The target is the putative integrase/recombinase y4gC from Sinorhizobium fredii.

Target sequence: MPSILERDQIAAVLVSASRDKTPAGLRDHAILQLLATYGLRSGEIRNMRIEDIDWRTETIRVRHSKTQAYTLLPLTEPVGEAILVYLRSGRPATDARELFVRTRAPYRKLDKLYSMVRRRLRDAGVKPRGKRGPHIFRHARATELLRAAVPQKIIGELLGHRSIASTAPYLKLATEDLRAIALDLPGTEVSA

Starting minibinder sequence: SPRRFFDEMERSFYELGFSEELVERVAREDPEARREVDRKLASGTEDAAFYAWLYLVQLLGPEKHELAWEAYVRFAAR

Computed backbone of the complex, before any changes:
């Protein structure tokens, strides 16, 4: 059995998580949407701040943990909706700056995502061989892009290989390239 | 399209009576402006207040994010 999540397994995890309407469920679903859509690293999600979502320009700023570099990614509608639902109905009141916080006190940033991801995979009946943490989504995303013959430079830009982002035209081009190739990607929507 | 989320934020912001002038006063840390923000957020439905607050975050930007954050904490505590 391959250790890489397939598209149907990713969809099953997203559907399963979306049924849990508790604060933790809303948070976990937003995190899983980010993992499935962008293949972000655990630290990139855990350090994301509310202001990193730019609703006007439809971008997400992803900070890299050991540098001051960041990557700008296009905000998709499923990701945006999941984040809004979490902010509205799931995120507790707190002075923490991070977007994703614990749903039991103390309401501060998450230390790890591994146990949550493993549980959500299990709840969806998805049983990949090997490790079952956030990285499996990143490997699946990279594999999907390689199978679609996306140039490796573009894959590196989408997955945050330490570029200081040139902004809107490059990000839109990368997103449009993926859509023009007709990739069947979880959580990705065609812009109007 | 994610644009619909920004449109909801903008609509709620102006329906609750916010203005760019009020945002400028908030950015200057005017105490009356802070109280006015709190009153306007309290005057709406929870959904309208939430969307209006998110629009305030967008207008203040990263350099002034703490000011919107403080309003969020006060709003969420009520």
């Amino acid at each position: 059995m391959p250790s890489i999540l397939e598209r149907d397994q990713i969809a099953a995890v997203l559907v399963s998580a979306s049924r849990d309407k508790t604060p933790a469920g809303l948070r976990d679903h937003a995190i899983l949407q980010l993992l499935a859509t962008y293949g972000l690293r655990s630290g990139e999600i855990r350090n994301m701040r509310i202001e990193d979502i730019d609703w006007r320009t439809e971008t997400i700023r992803v900070r890299h943990s050991k540098t001051q570099a960041y990557t700008l990614l296009p905000l998709t509608e499923p990701v945006g909706e999941a984040i809004l639902v979490y902010l509205r109905s799931g995120r507790p009141a707190t002075d923490a700056r991070e977007l994703f916080v614990r749903t039991r006190a103390p309401y501060r940033k998450l230390d790890k995502l591994y146990s949550m991801v493993r549980r959500r995979l299990r709840d969806a009946g998805v049983k990949p061989r090997g490790k079952r943490g956030p990285h499996i989504f990143r490997h699946a995303r990279a594999t999907e892009l390689l199978r679609a013959a996306v140039p490796q430079k573009i894959i590196g830009e989408l997955l945050g290989h330490r570029s200081i982002a040139s902004t809107a035209p490059y990000l839109k081009l990368a997103t449009e390239d993926l859509r023009a190739i007709a990739l069947d990607l979880p959580g990705t929507e065609v812009s109007a | 399209s994610p644009r619909r989320f920004f449109d909801e934020m903008e609509r709620s912001f102006y329906e609750l009576g916010f203005s760019e002038e009020l945002v400028e006063r908030v950015a200057r840390e005017d105490p009356e402006a802070r109280r006015e923000v709190d009153r306007k957020l309290a005057s709406g439905t929870e959904d309208a207040a939430f969307y209006a607050w998110l629009y305030l975050v967008q207008l203040l930007g990263p350099e002034k994010h703490e000011l919107a954050w403080e309003a969020y904490v006060r709003f969420a505590a009520r």

Every structure and change in binding described here is predicted rather than measured.

Is the binder with Glu66 to Trp expected to bind worse than the starting design?

No, they are predicted to be comparable, so the start remains the parent, the design to beat. Glu66, on the binder's fifth helix, forms a salt bridge with target Arg97, which tryptophan only grazes. Binder His65 picks up contact with that arginine. The bridge appears dispensable here.

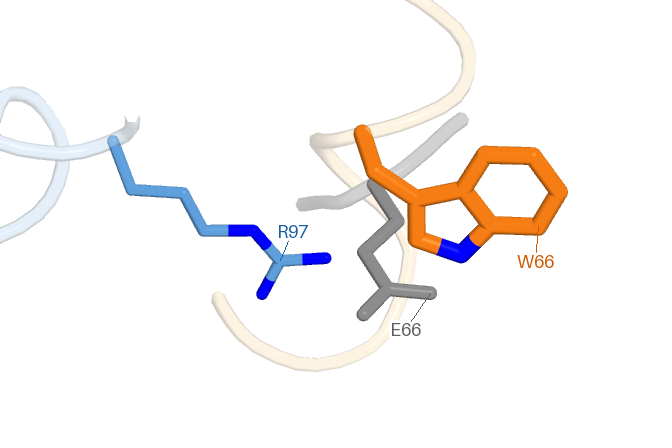
Glu66 to Trp beside target Arg97, with the old side chain gray, the new one orange and target residues blue. Throughout, dashed lines are the polar contacts of just the one model drawn; the description keeps to bonds found in a majority of the models.

Should I worry about pairing Met9 to Ile with Asp47 to Glu?

Yes, binding is predicted to worsen, and the parent stays. Met9, on the binder's first helix, lies against target Trp55 and Leu84, while the branched isoleucine reaches only Trp55. On the fourth helix, the longer Glu47 keeps the salt bridge to target Arg88 and adds packing. Binder Gln58 and His65 lose hydrogen bonds to the target, but neither swap can be blamed alone.

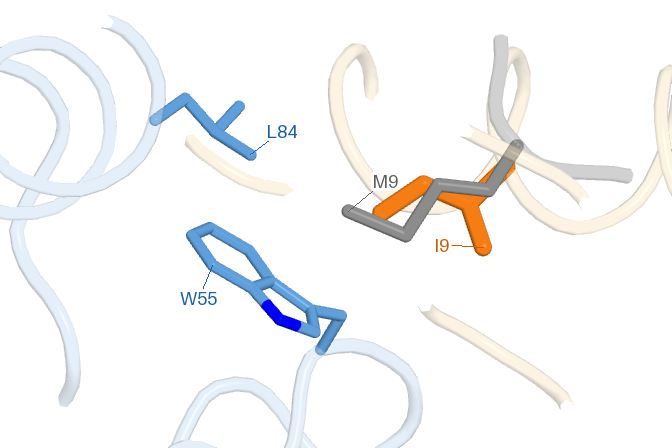
Met9 to Ile with target Trp55 and Leu84.

True or false: Glu66 to Leu strengthens predicted binding?

False; computed binding is essentially unchanged, and the swap is not kept. Leucine gives up the salt bridge to target Arg97 and rests against Asp95 in the same loop. Again, the position seems to manage without a negative charge.

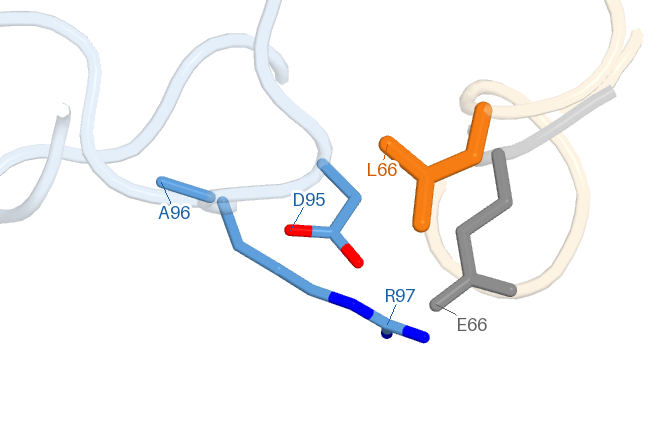
Glu66 to Leu near target Asp95, Ala96 and Arg97, with the old binder laid onto the new pose.

Does Phe5 to Leu hurt modelled binding?

Yes, the predicted loss is large, so the parent stands. The ring of binder Phe5 spans target Trp55 and the helix bearing Glu77, Gly80, Glu81 and Leu84. The leucine variant cannot be placed reliably on the target, which suggests that this particular parent depends on the ring to seat its first helix.

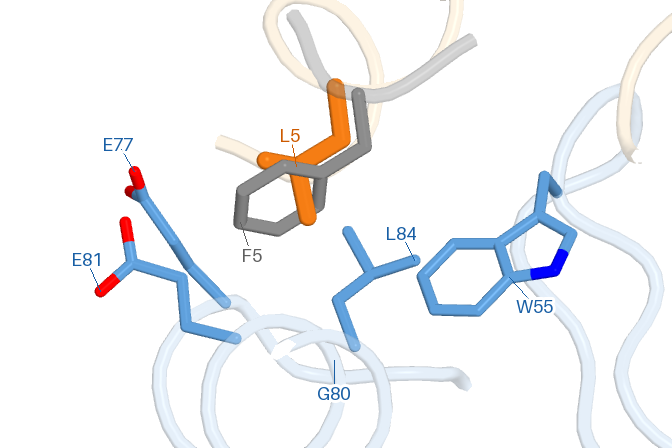
Phe5 to Leu among target Trp55, Glu77, Gly80, Glu81 and Leu84.

Would Pro2 to Tyr, Met9 to Tyr and Tyr72 to Glu together improve, impair or maintain binding?

They are predicted to impair it severely, and none is kept. In the parent, Pro2 nestles against target Glu58, Leu75, Thr76 and Glu77, Met9 meets target Trp55 and Leu84, and Tyr72 just brushes target Leu87. The bulky new tyrosines might crowd the first helix's contact face, but without a trustworthy model of the complex the cause stays open.

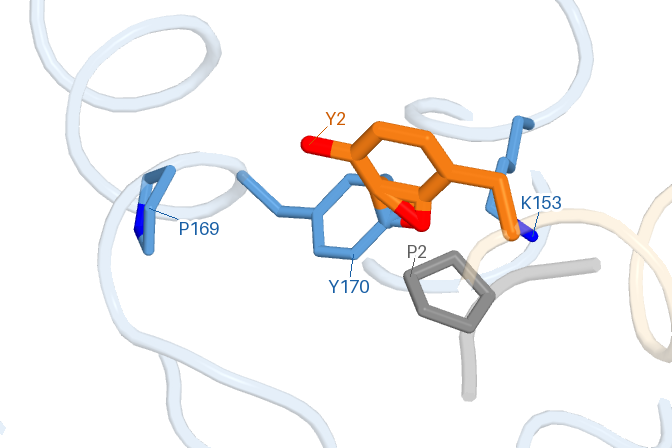
Pro2 to Tyr with target Lys153, Pro169 and Tyr170, the old binder overlaid on the new pose.

Is a variant with Pro2 to Leu, Asp47 to Glu and Trp69 to Leu a worse binder than the parent?

No, it is predicted to be better and becomes the parent. Leu2 keeps most of proline's partners, exchanging target Thr76 for Gly80. Glu47 adds packing to its salt bridge with target Arg88. Trp69 covers target Ile50, Arg91, Thr94 and Asp95; the smaller Leu69 retains only Asp95, while binder Val73 gains Thr94 and Asp95. Binder Phe5 also leaves target Trp55, Glu77 and Gly80. The interface seems to resettle, and the credit belongs to the swaps as a set.

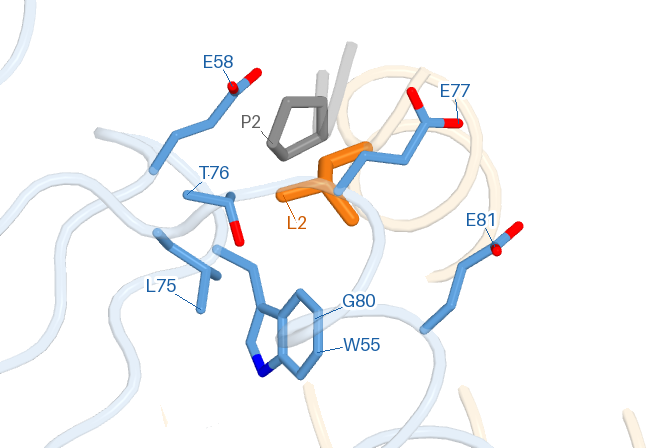
Pro2 to Leu with target residues including Glu58, Leu75, Thr76, Glu77 and Gly80.

Is Val73 to Tyr any cause for concern?

Probably, as the prediction leans toward weaker binding, so valine stays. On the fifth helix, tyrosine shifts contact from target Thr94 and Asp95 to Ala93 and Thr94. Farther away, binder Glu47 loses its salt bridge to target Arg88, and binder Ser1 its backbone hydrogen bond to target Glu77. The larger ring may nudge the whole binder.

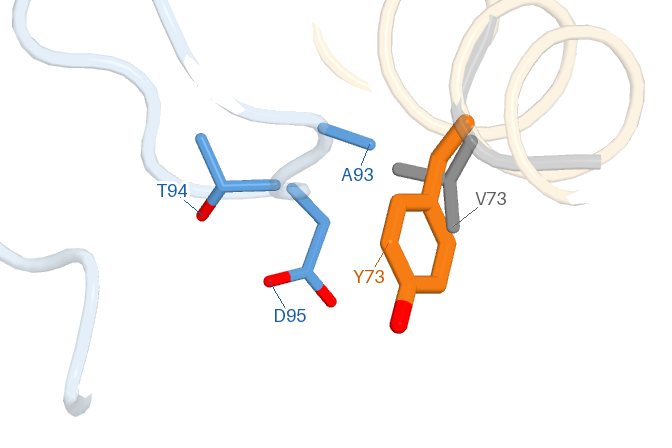
Val73 to Tyr beside target Ala93, Thr94 and Asp95.

Is it true that Tyr72 to Trp strengthens predicted binding?

It is: modelled binding improves, and this variant becomes the parent. Binder Tyr72 only skims target Leu87 and Ala93, whereas tryptophan settles against Ala93. With other contacts unchanged, the broader ring plausibly helps by covering more of this target loop.

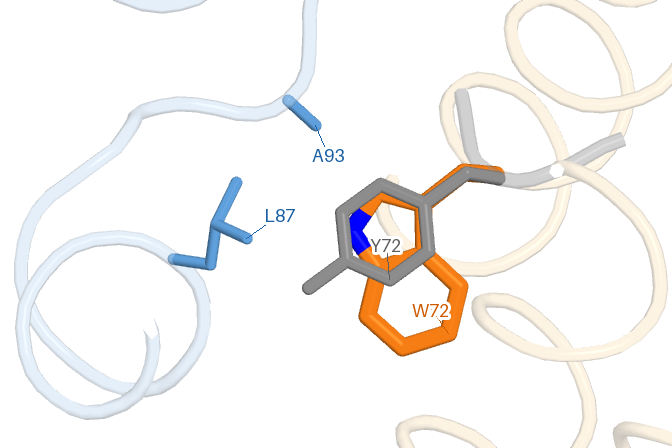
Tyr72 to Trp with target Leu87 and Ala93.

Do Phe5 to Lys and Phe6 to Tyr together hurt binding?

No, they help slightly in the prediction, and both are carried forward. Binder Phe5 by now touches only target Glu81 and Leu84, which may explain why its ring can go here when it could not earlier. Lysine keeps the Leu84 contact, presumably through its hydrocarbon stem. Tyr6, like Phe6, lies against target Trp55 and Arg56. Binder Arg4 loses its salt bridges to target Glu77 and Glu81, so the contacts do not readily explain the small gain.

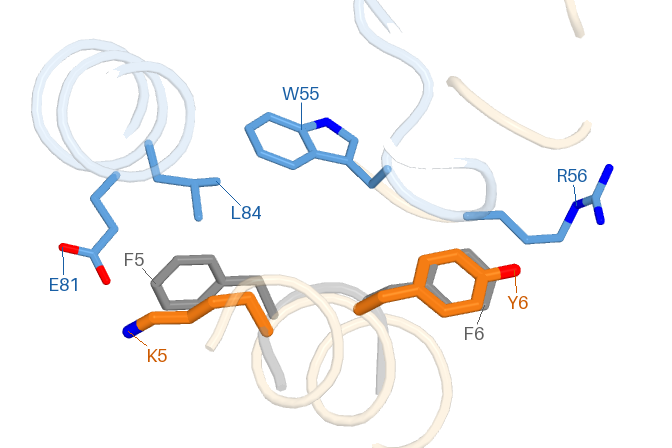
Phe5 to Lys and Phe6 to Tyr with target Trp55, Arg56, Glu81 and Leu84.

What is the estimate for Phe50 to Asp: better, worse or unchanged?

Binding is predicted to be far worse, and phenylalanine stays. From the fourth helix, its ring presses against target Leu84, Leu87 and Arg88. Aspartate makes a salt bridge with Arg88 but abandons the leucines. A charge pair apparently cannot replace that hydrophobic cover.

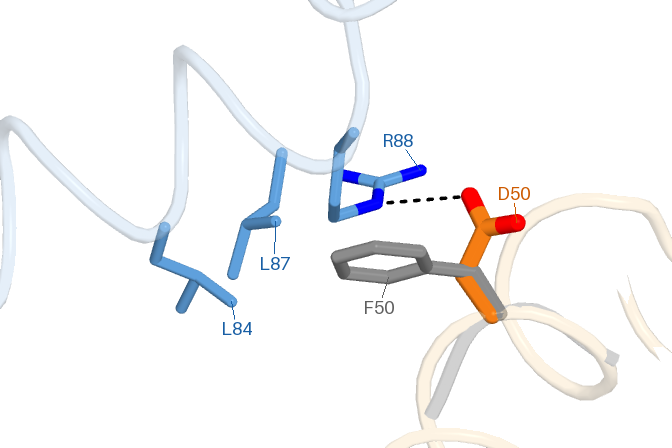
Phe50 to Asp facing target Leu84, Leu87 and Arg88.

Does the Gln58 to Phe variant bind worse than the parent?

Yes, much worse by prediction, so it is set aside. Gln58, also on the fourth helix, lies against target Trp55 and hydrogen-bonds to its backbone. Phenylalanine touches target Arg56 instead. Its side chain cannot make that hydrogen bond, a likely reason for the loss.

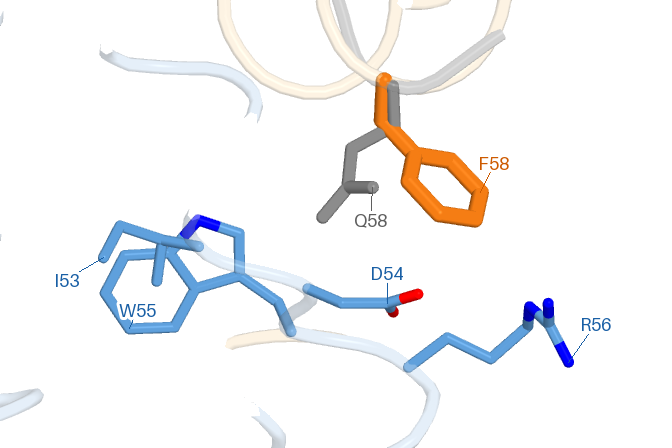
Gln58 to Phe beside target Ile53, Asp54, Trp55 and Arg56.

Need I worry about Glu47 to Asp combined with Pro62 to Gly?

Yes, binding is expected to weaken, and neither is kept. The shorter Asp47 scarcely reaches target Arg88. In a binder loop, Gly62 exchanges proline's contact with target Glu51 for a backbone hydrogen bond to target Arg97. Reduced reach or a floppier loop could be responsible; this round does not separate them.

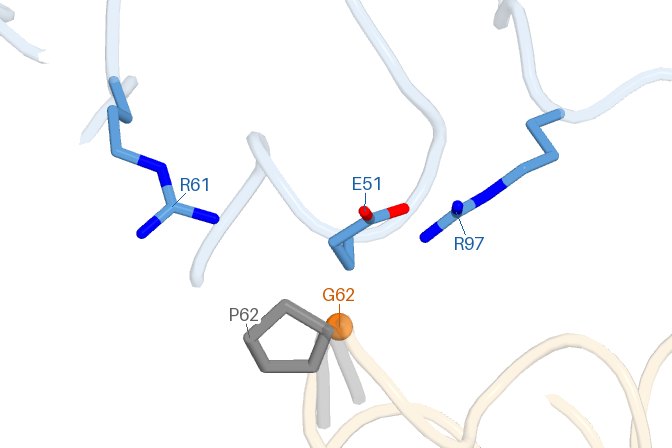
Pro62 to Gly with target Glu51, Arg61 and Arg97.

True or false: Leu69 to Tyr tightens modelled binding?

False; predicted binding gets weaker, and leucine stays. Binder Leu69 meets target Asp95 and Arg97. Tyrosine keeps Arg97, trades Asp95 for Ile50 and hydrogen-bonds to target Glu51. Meanwhile, binder His65 loses its own bond to Glu51, and binder Trp72 leaves target Ala93. The ring seems to gain contacts at its neighbours' expense.

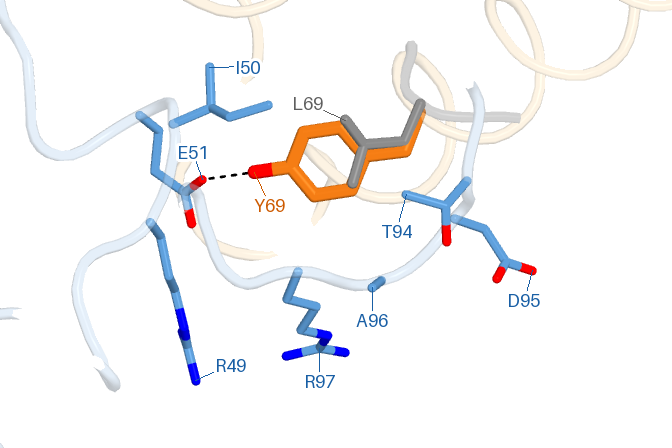
Leu69 to Tyr among target residues including Ile50, Glu51, Asp95 and Arg97.

Does combining Glu20 to Arg with Tyr51 to Asp hurt binding?

Yes, computed binding suffers, and the parent is unchanged. Binder position 20, on the second helix, has no lasting target contact with either residue. Nor does Tyr51 on the fourth, but Asp51 forms a salt bridge with target Arg88. Binder Glu47 loses its contact with that arginine and binder Phe50 slips off target Leu84, so the bridge may disturb more useful packing, though neither swap is tested alone.

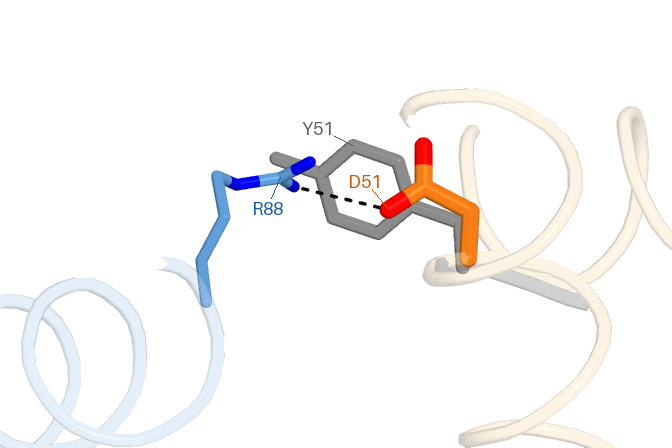
Tyr51 to Asp beside target Arg88.

Is His65 to Val likely to improve, impair or maintain binding?

It is predicted to improve binding, and it is kept. On the fifth helix, valine preserves histidine's packing against target Glu51 and Arg97 without the hydrogen bond to Glu51. A compact side chain may fit more easily, but no new contact at this position explains the gain.

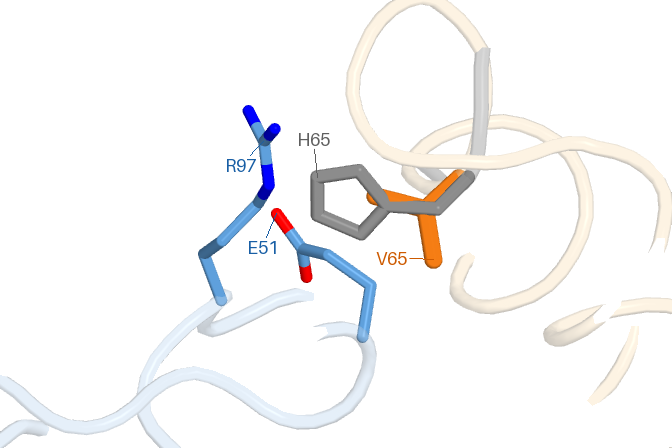
His65 to Val with target Glu51 and Arg97.

Which design comes out best overall?

The Val65 variant does, with far better predicted binding than the start and a confidently modelled interface. It carries Pro2 to Leu, Phe5 to Lys, Phe6 to Tyr, Asp47 to Glu, His65 to Val, Trp69 to Leu and Tyr72 to Trp.

Final sequence: SLRRKYDEMERSFYELGFSEELVERVAREDPEARREVDRKLASGTEEAAFYAWLYLVQLLGPEKVELALEAWVRFAAR

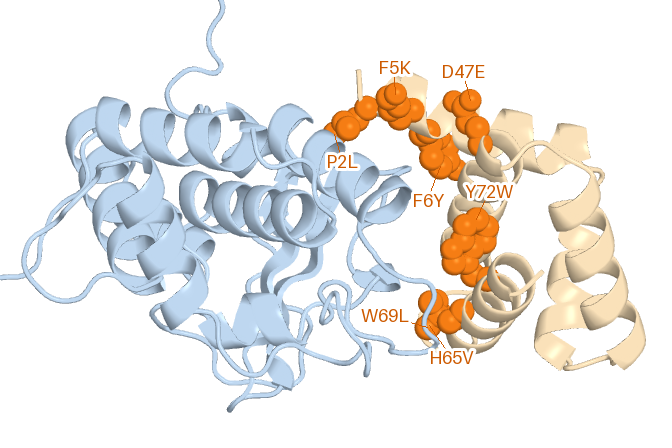
The whole final complex, with the target pale blue, the binder pale orange and side chains that differ from the start as orange spheres.

What does this target want from a binder?

Most clearly, the predictions favor a hydrophobic ring at binder position 50, over target Leu84, Leu87 and Arg88, and a glutamine at 58 to hydrogen-bond with the backbone of target Trp55. Along the fifth helix, facing target Ile50, Glu51 and the loop from Ala93 to Arg97, they favor tryptophan at 72 with smaller aliphatic side chains at 65, 69 and probably 73. Position 66 appears tolerant.

Support for binder Leu2 against target Leu75, binder Met9 and Tyr6 against target Trp55, and binder Glu47 against target Arg88 comes only from combined swaps. Position 5 seems to depend on context, with its ring best retained while it is broadly engaged.

The predictions argue against tyrosine at 69 and probably 73, against replacing the polar side chain at 58 with a nonpolar ring, and against giving up hydrophobic packing for a salt bridge to target Arg88.